The binder covers a mostly helical surface on a carrier domain-containing protein from Alteromonadales, where exposed hydrophobic side chains lie among acidic residues and lysines.

Target sequence: MADFKEVYEEIVELILELKDFEEEDISAGMSFEELSLDSLDFIEMQVSMKKKFQVVIKPEVFESGEISTLSQMCDYVVSLQEEAVA

Starting minibinder, 93 residues: RRRRRRDRIDRQIEEVRRRLERIAEEVVEEDSPEDYEYLIQNLSFAVRLVRRRIDELADNDDNDDDESDELELLRVIKNMFKELIEELKEKLQ

Predicted starting complex, target first:
């Protein structure tokens, strides 16, 4: 089962491949808007999280504004794993 | 002159196509109806986001050259997403 750090590291690695940031420029408090994520980036994240962590992320959470930062995303992925165990 | 901007747009379109094909190949490899449905959901969401941006740009009478290029790119991307959605739905039937 992955913890916050493992999830965060995977997402940062993906962002570094998709965008022109350096690792030191990325922090957990950054919003998806500050990271310049587009529609395809969200799809890549959702597919990657399902593949690597076996979690299904419904797109409505992004639209509602409930998840809008890296830390919120990581917390959400961790919580989805814990719910599956219960 | 303007050919260099066109070449950049074309490269962006091809990069989106390659990324989308890679995602679809990974999902098809698993051959799971749940994975097809999940990708359809994600693409449908992406279509809504792209359509919203297209509408914003279309409502603005004062678009510059960069905004006009963005509008063209978004329309192409939207069609690519819709085509893949239809392909995946056919596989489910």
């Amino acid at each position: 089962m992955a913890d916050f750090k493992e999830v965060y590291e995977e997402i940062v690695e993906l962002i570094l491949e998709l965008k022109d940031f350096e690792e030191e420029d990325i922090s957990a408090g950054m919003s998806f808007e500050e990271l310049s994520l587009d529609s395809l980036d969200f799809i890549e994240m959702q597919v990657s999280m399902k593949k690597k962590f076996q979690v299904v992320i419904k797109p409505e959470v992004f639209e509602s504004g409930e998840i809008s930062t890296l830390s919120q995303m990581c917390d959400y992925v961790v919580s989805l794993q814990e719910e599956a165990v219960a | 002159r303007r050919r260099r901007r066109r070449d950049r747009i074309d490269r962006q379109i091809e990069e989106v196509r390659r990324r989308l094909e890679r995602i679809a190949e990974e999902v098809v490899e698993e051959d799971s109806p749940e994975d097809y449905e999940y990708l359809i959901q994600n693409l449908s969401f992406a279509v809504r986001l792209v359509r919203r941006r297209i509408d914003e740009l279309a409502d603005n009478d004062d678009n510059d050259d960069d905004e006009s290029d963005e509008l063209e790119l978004l329309r192409v991307i939207k069609n690519m997403f819709k085509e893949l959605i239809e392909e995946l739905k056919e596989k489910l039937q």

All structures and effects on binding described here come from a prediction model, not from experiments.

At the start, the binder's first helix lays Val16 and Arg19 against target Leu40, and Ile23 against target Glu44. Its second helix brings Tyr38, Asn42, Leu43 and Phe45 to the interface, flanked by salt bridges to target Lys50 and Glu63. Each candidate is made from the parent sequence, meaning the best design so far.

## Candidate 1: R19N

R19N, in helix 1, makes the design far less likely to bind, by the model. Binder Arg19 rests on target Leu40 and pairs with Asp41 and Glu44. Asparagine is short and neutral, so it probably cannot do either job well, and the model finds no reliable placement for the binder.

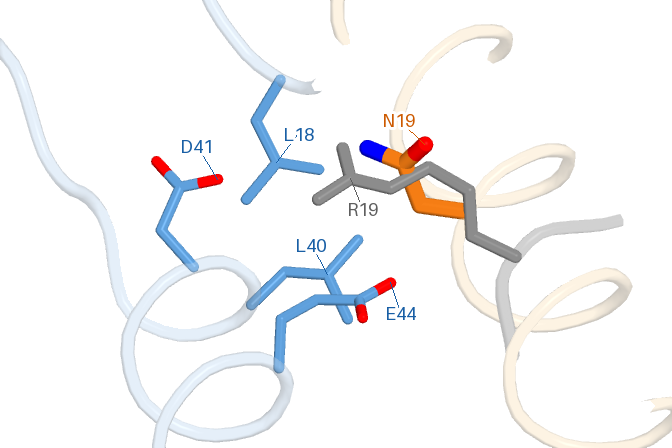
R19N near target Leu40, Asp41 and Glu44, with the old side chain gray, the new one orange and target residues blue. Only one of the repeated predictions is pictured each time, with dashes for its possible hydrogen bonds; some don't hold up in repeat predictions, and the text doesn't count them.

## Candidate 2: Q41L and V50S

With Q41L and V50S in helix 2, predicted binding is about as likely as before. Leu41 sits more fully against target Pro59 than glutamine does, while Ser50 gives up valine's faint touch on target Ser39. Neither change is kept.

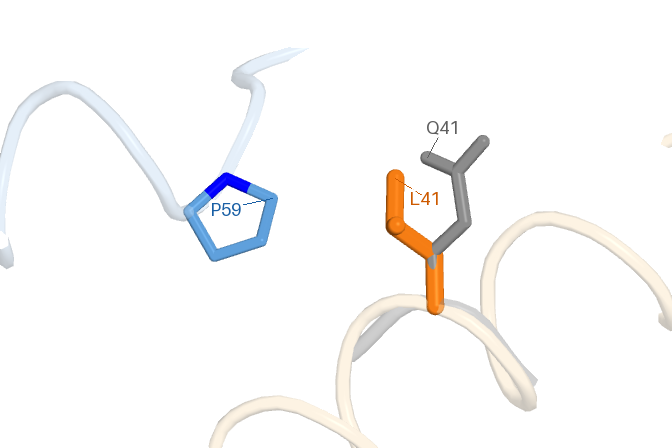
Q41L beside target Pro59.

## Candidate 3: R19F and E26A

The model rates R19F with E26A, both in helix 1, far less likely to bind, and cannot settle on a complex. Phenylalanine offers bulk but no charge for target Asp41 and Glu44. Binder Glu26 only grazes target Val47 and Lys51, so I suspect the lost arginine, though the changes are not separated.

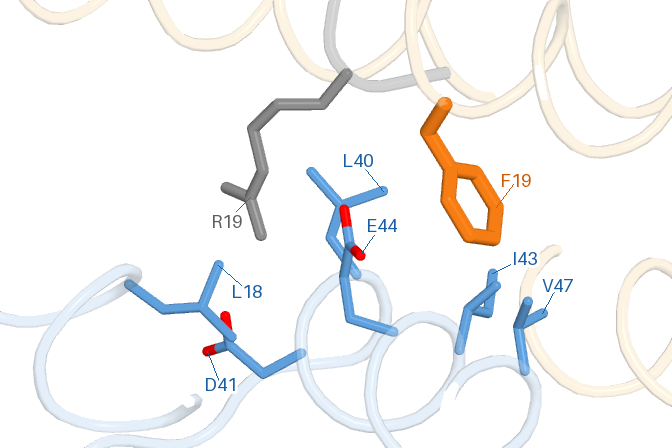
R19F among target Leu40, Asp41, Ile43 and Glu44.

## Candidate 4: A46T

A46T, in helix 2, leaves the modelled likelihood of binding essentially unchanged and is dropped. Threonine, like alanine, only brushes target Ser39 and Ile43. Contacts shift elsewhere with little net effect: binder Phe45 reaches target Glu60, for instance, while binder Arg19 loses its bridge to target Glu44.

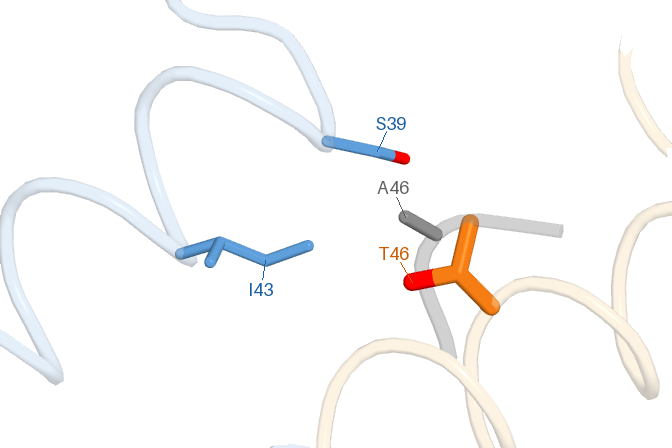
A46T next to target Ser39 and Ile43.

## Candidate 5: R19E

R19E is less likely to bind than the parent sequence, by the model. It puts a negative charge where arginine pairs with target Asp41 and Glu44, so repulsion is plausible. No dependable complex emerges, which leaves unexplained why this costs less than asparagine.

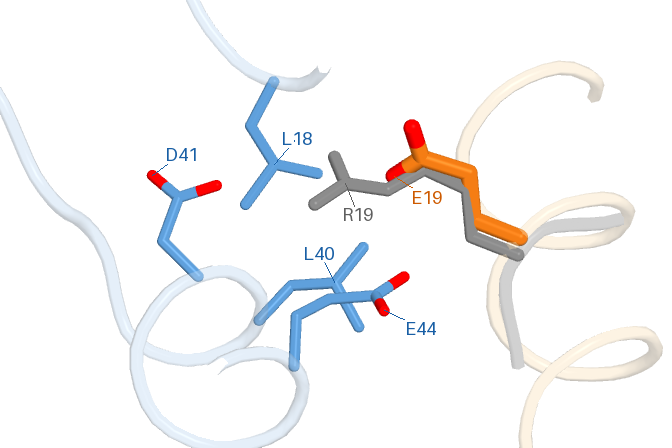
R19E near target Leu40, Asp41 and Glu44.

## Candidate 6: R19M

Binding becomes far less likely in the prediction with R19M, and the binder's placement is again uncertain. Methionine resembles arginine's long aliphatic stem but cannot form salt bridges. This suggests that a side chain suited to target Leu40 is insufficient without a positive tip for the neighbouring acids.

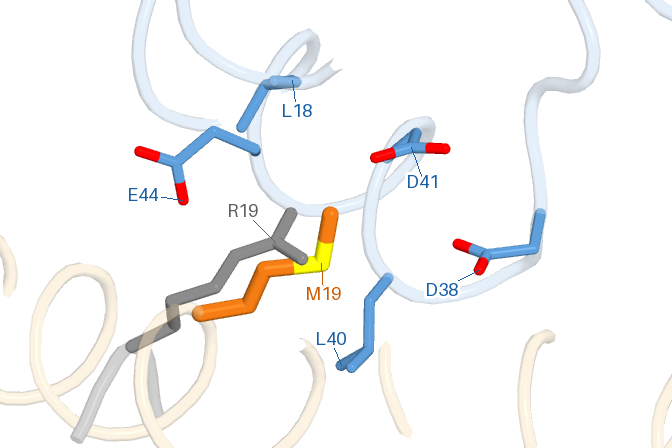
R19M with target Asp38, Leu40, Asp41 and Glu44.

## Candidate 7: Y38F

Y38F, in helix 2, is more likely to bind, by the model, and enters the parent sequence. Removing the hydroxyl sacrifices hydrogen bonds to the backbone of target Gln46 and Ile57, but the ring stays against Gln46, Lys50 and Val56 and adds Val47. Binder Val27 also reaches target Val47, while binder Arg52 loses its bridge to target Glu63. The extra hydrophobic packing appears to outweigh the polar losses.

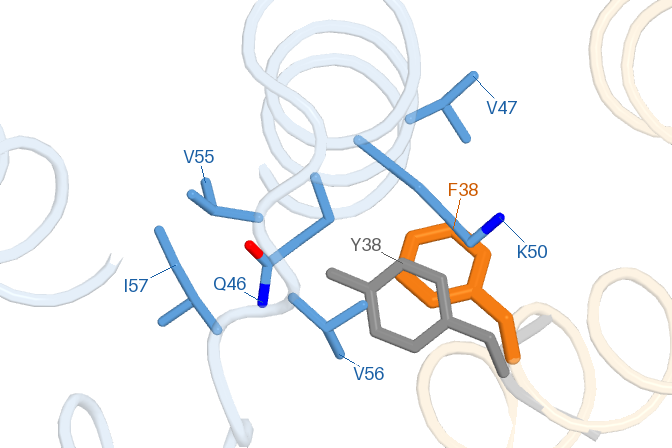
Y38F among target Gln46, Val47, Lys50, Val56 and Ile57.

## Candidate 8: L39I and N42Q

Together, L39I and N42Q in helix 2 make predicted binding far less likely, and are discarded. In the parent sequence, Asn42 hydrogen-bonds to target Gln46, and Leu39 has no persistent target contact. A beta-branched isoleucine could disturb the helix, or the longer glutamine could fit poorly, but there is no trustworthy complex to distinguish them.

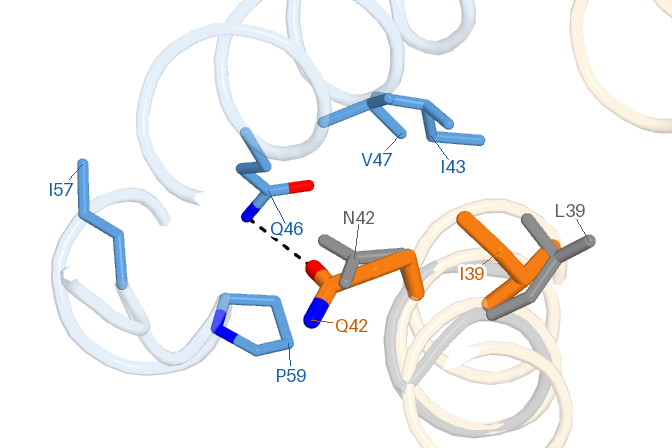
N42Q and L39I with target Ile43, Gln46, Val47 and Pro59.

## Candidate 9: F81Y

F81Y, in helix 3, raises the modelled likelihood of binding and is carried forward. Phenylalanine simply leans on target Leu40, whereas tyrosine lies against target Ser39 and hydrogen-bonds to it. Here a hydroxyl seems worthwhile, probably because a polar partner is within reach.

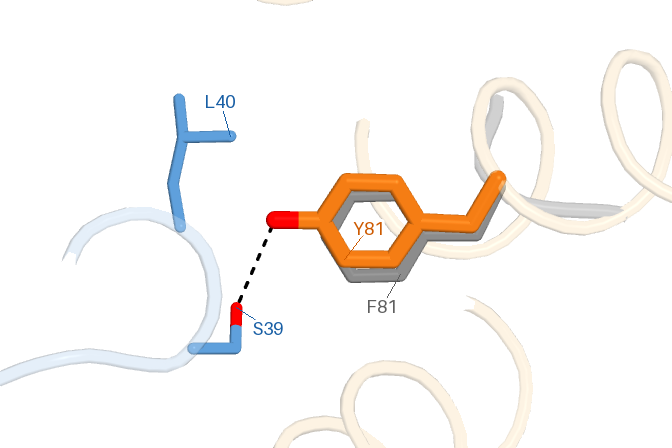
F81Y beside target Ser39 and Leu40.

## Candidate 10: R48E

With R48E in helix 2, the design is less likely to bind, by the model. The salt bridge to target Glu63 disappears, and binder Phe45 also loses touch with that residue, plausibly because the two acids repel. A new contact between binder Tyr81 and target Ile43 does not compensate.

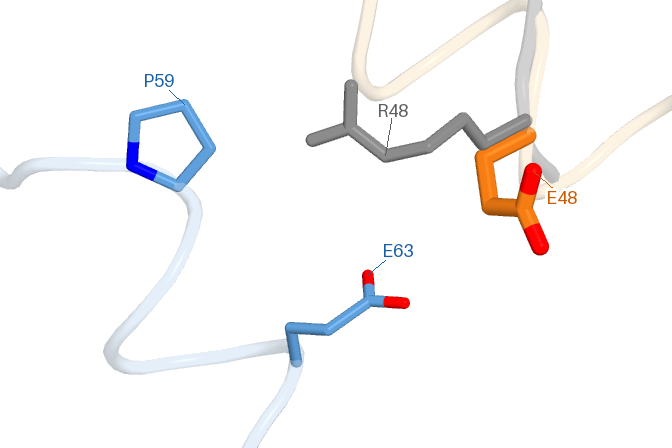
R48E near target Pro59 and Glu63.

## Candidate 11: I23V and L49I

The model finds I23V with L49I about as likely to bind as the parent sequence, which stands. In helix 1, the smaller Val23 keeps target Glu44 but no longer reaches Ile43. In helix 2, Ile49 covers target Ser39 and Phe42 as leucine does. These conservative aliphatic swaps seem tolerated together.

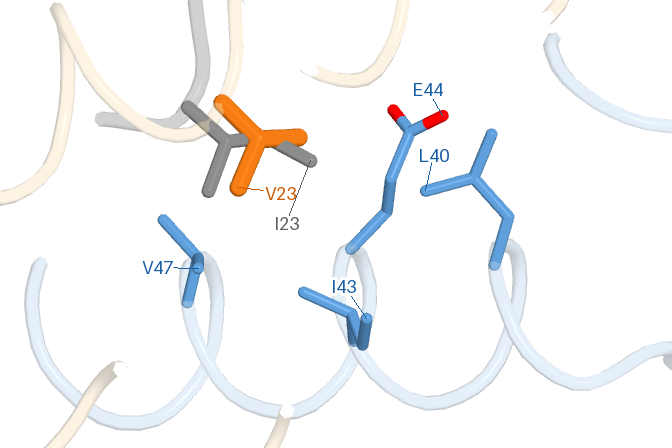
I23V with target Leu40, Ile43, Glu44 and Val47.

## Candidate 12: R1S and N42Q

R1S with N42Q is more likely to bind in the prediction, and both join the parent sequence. Binder Gln42 preserves the hydrogen bond to target Gln46 and, being longer, also reaches target Ile43. Position 1, at the binder's tip, makes no lasting target contact either way. Glutamine is the more obvious contributor, though it is not isolated. Suspicion for candidate 8 now shifts toward L39I, with the caveat that Tyr81 was absent there.

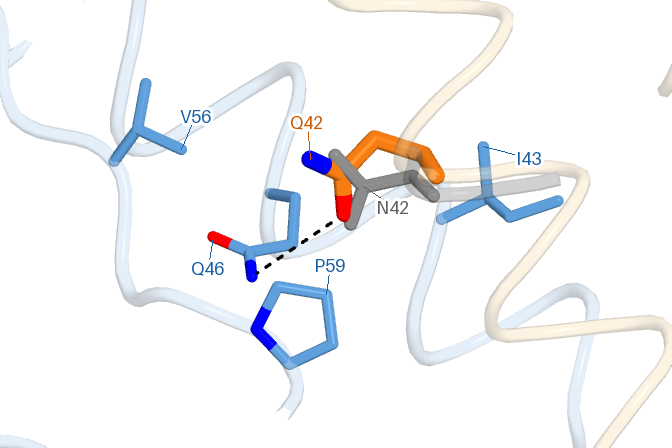
N42Q among target Ile43, Gln46, Val56 and Pro59.

## Candidate 13: L49R and Y81F

Combining L49R and Y81F makes binding far less likely, by the model. Arg49 keeps target Phe42 but loses Ser39, Phe81 cannot form tyrosine's hydrogen bonds to target Ser39 and the Leu40 backbone, and binder Ala46 comes off target Ile43. The loss exceeds the earlier gain from F81Y, hinting that a charge at binder position 49 is also unwelcome.

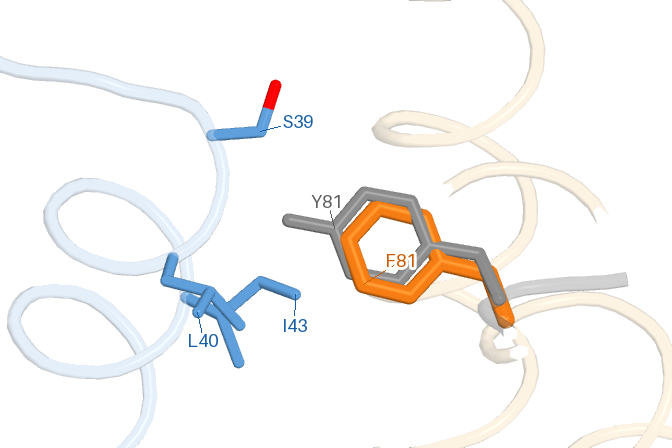
Y81F beside target Ser39, Leu40 and Ile43.

## Candidate 14: I9L and K82E

I9L in helix 1 and K82E in helix 3 leave the predicted chance of binding level, and are not kept. Neither position engages the target consistently, before or after.

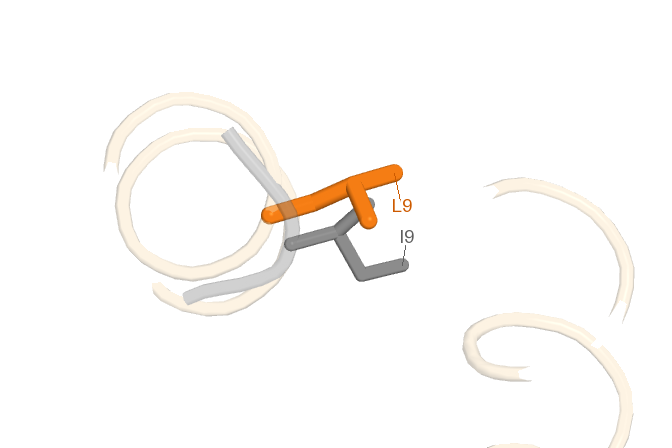
I9L, with no target residue near enough to draw.

## Candidate 15: F38Y and F45M

A design carrying F38Y and F45M, both in helix 2, is far less likely to bind, according to the model. Tyr38 regains its backbone hydrogen bonds but leaves target Val47. Met45 keeps target Pro59 and Glu63 but misses Phe42 and Phe62. Binder helix 1 also loses contacts with target Ile43, Val47 and Lys51. Both changes probably contribute by thinning the hydrophobic packing.

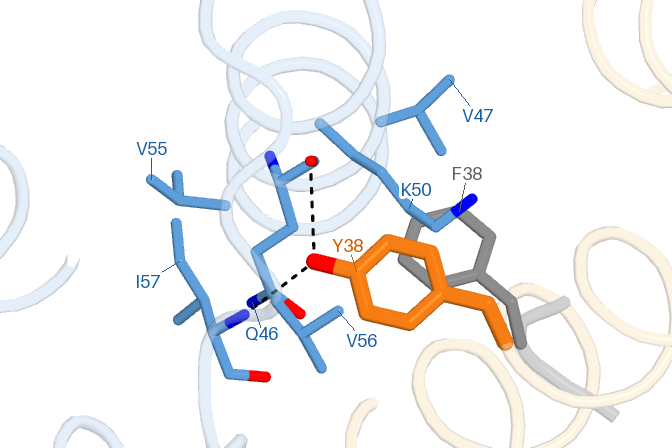
F38Y among target Gln46, Val47, Lys50, Val56 and Ile57.

## Candidate 16: V50L

V50L, in helix 2, lowers the modelled likelihood of binding. Leucine presses on target Ser39, which valine only skims, and binder Tyr81 loses its packing against that serine. The larger side chain may be crowding a more useful neighbour.

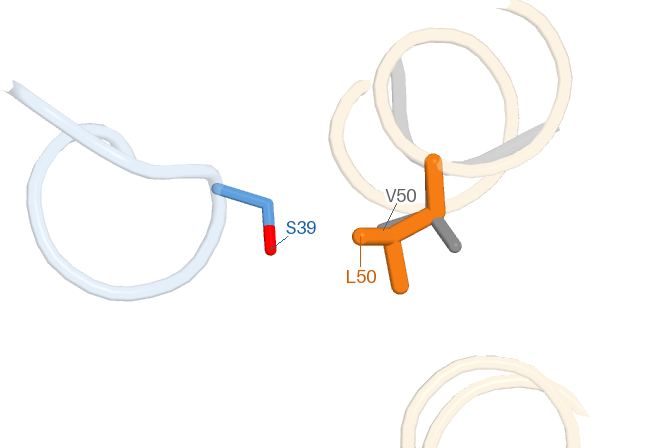
V50L next to target Ser39.

## Candidate 17: F45L

F45L is less likely to bind, by the model. Like methionine, leucine retains target Pro59 and Glu63 but loses Phe42 and Phe62. This isolates binder position 45 and suggests that it takes an aromatic ring's reach and broad face to meet the target's phenylalanines.

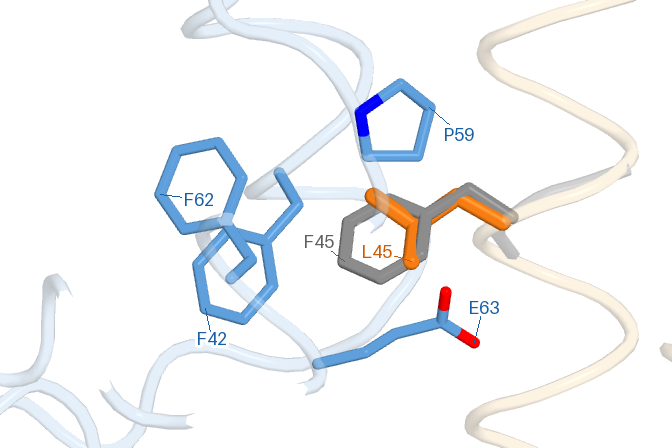
F45L with target Phe42, Pro59, Phe62 and Glu63.

## Candidate 18: E15S

Predicted binding is about equally likely with E15S in helix 1, so the parent sequence stays. Neither glutamate nor serine holds a target contact here, which fits the indifference.

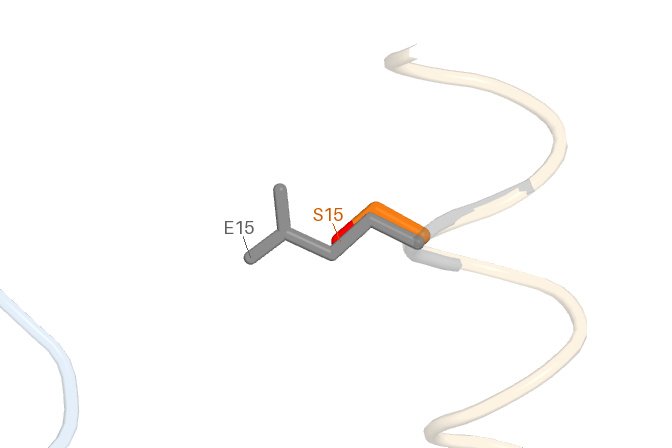
E15S, with no target residue close enough to show.

## Candidate 19: I77V

I77V, in helix 3, makes binding no more or less likely to any clear degree in the model, and is left out. Neither side chain has a stable target contact. The bridge from binder Glu26 to target Lys51 drops out, suggesting that it is dispensable.

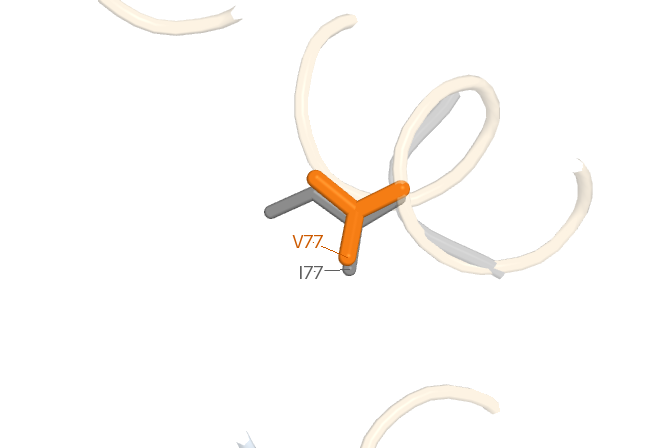
I77V, with no target residue in drawing range.

## What the predictions favor

The best design is candidate 12, carrying R1S, Y38F, N42Q and F81Y. By the model, it is far more likely to bind than the starting design.

Its sequence: SRRRRRDRIDRQIEEVRRRLERIAEEVVEEDSPEDYEFLIQQLSFAVRLVRRRIDELADNDDNDDDESDELELLRVIKNMYKELIEELKEKLQ

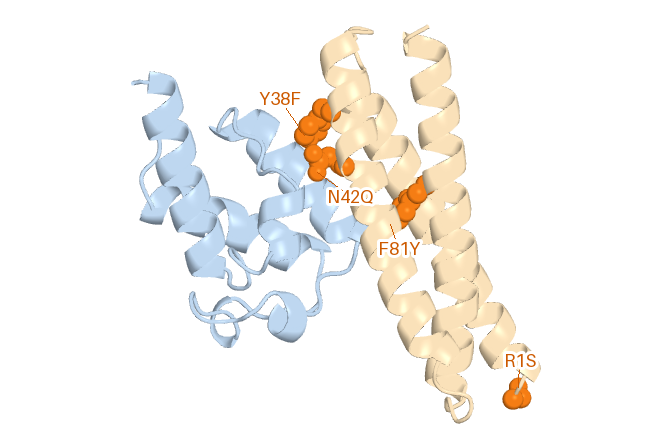
The final complex, with the target pale blue, the binder pale orange and side chains that differ from the start as orange spheres.

The predictions favor a hydrophobic centre on binder helix 2: phenylalanine at 38 against target Val47 and Val56, phenylalanine at 45 against target Phe42 and Phe62, and an aliphatic residue at 49. Polar groups do best where they also pack, as with binder Tyr81 at target Ser39 and, less certainly, binder Gln42 at target Gln46 and Ile43. On the flanks, the model prefers arginine at binder position 19 for target Asp41 and Glu44, and at binder position 48 for target Glu63.

On the binder, the same predictions argue against neutral or acidic replacements for Arg19, an acid at 48, a hydroxyl on the ring at 38, loss of the ring at 45, extra bulk at 50 and probably a charge at 49.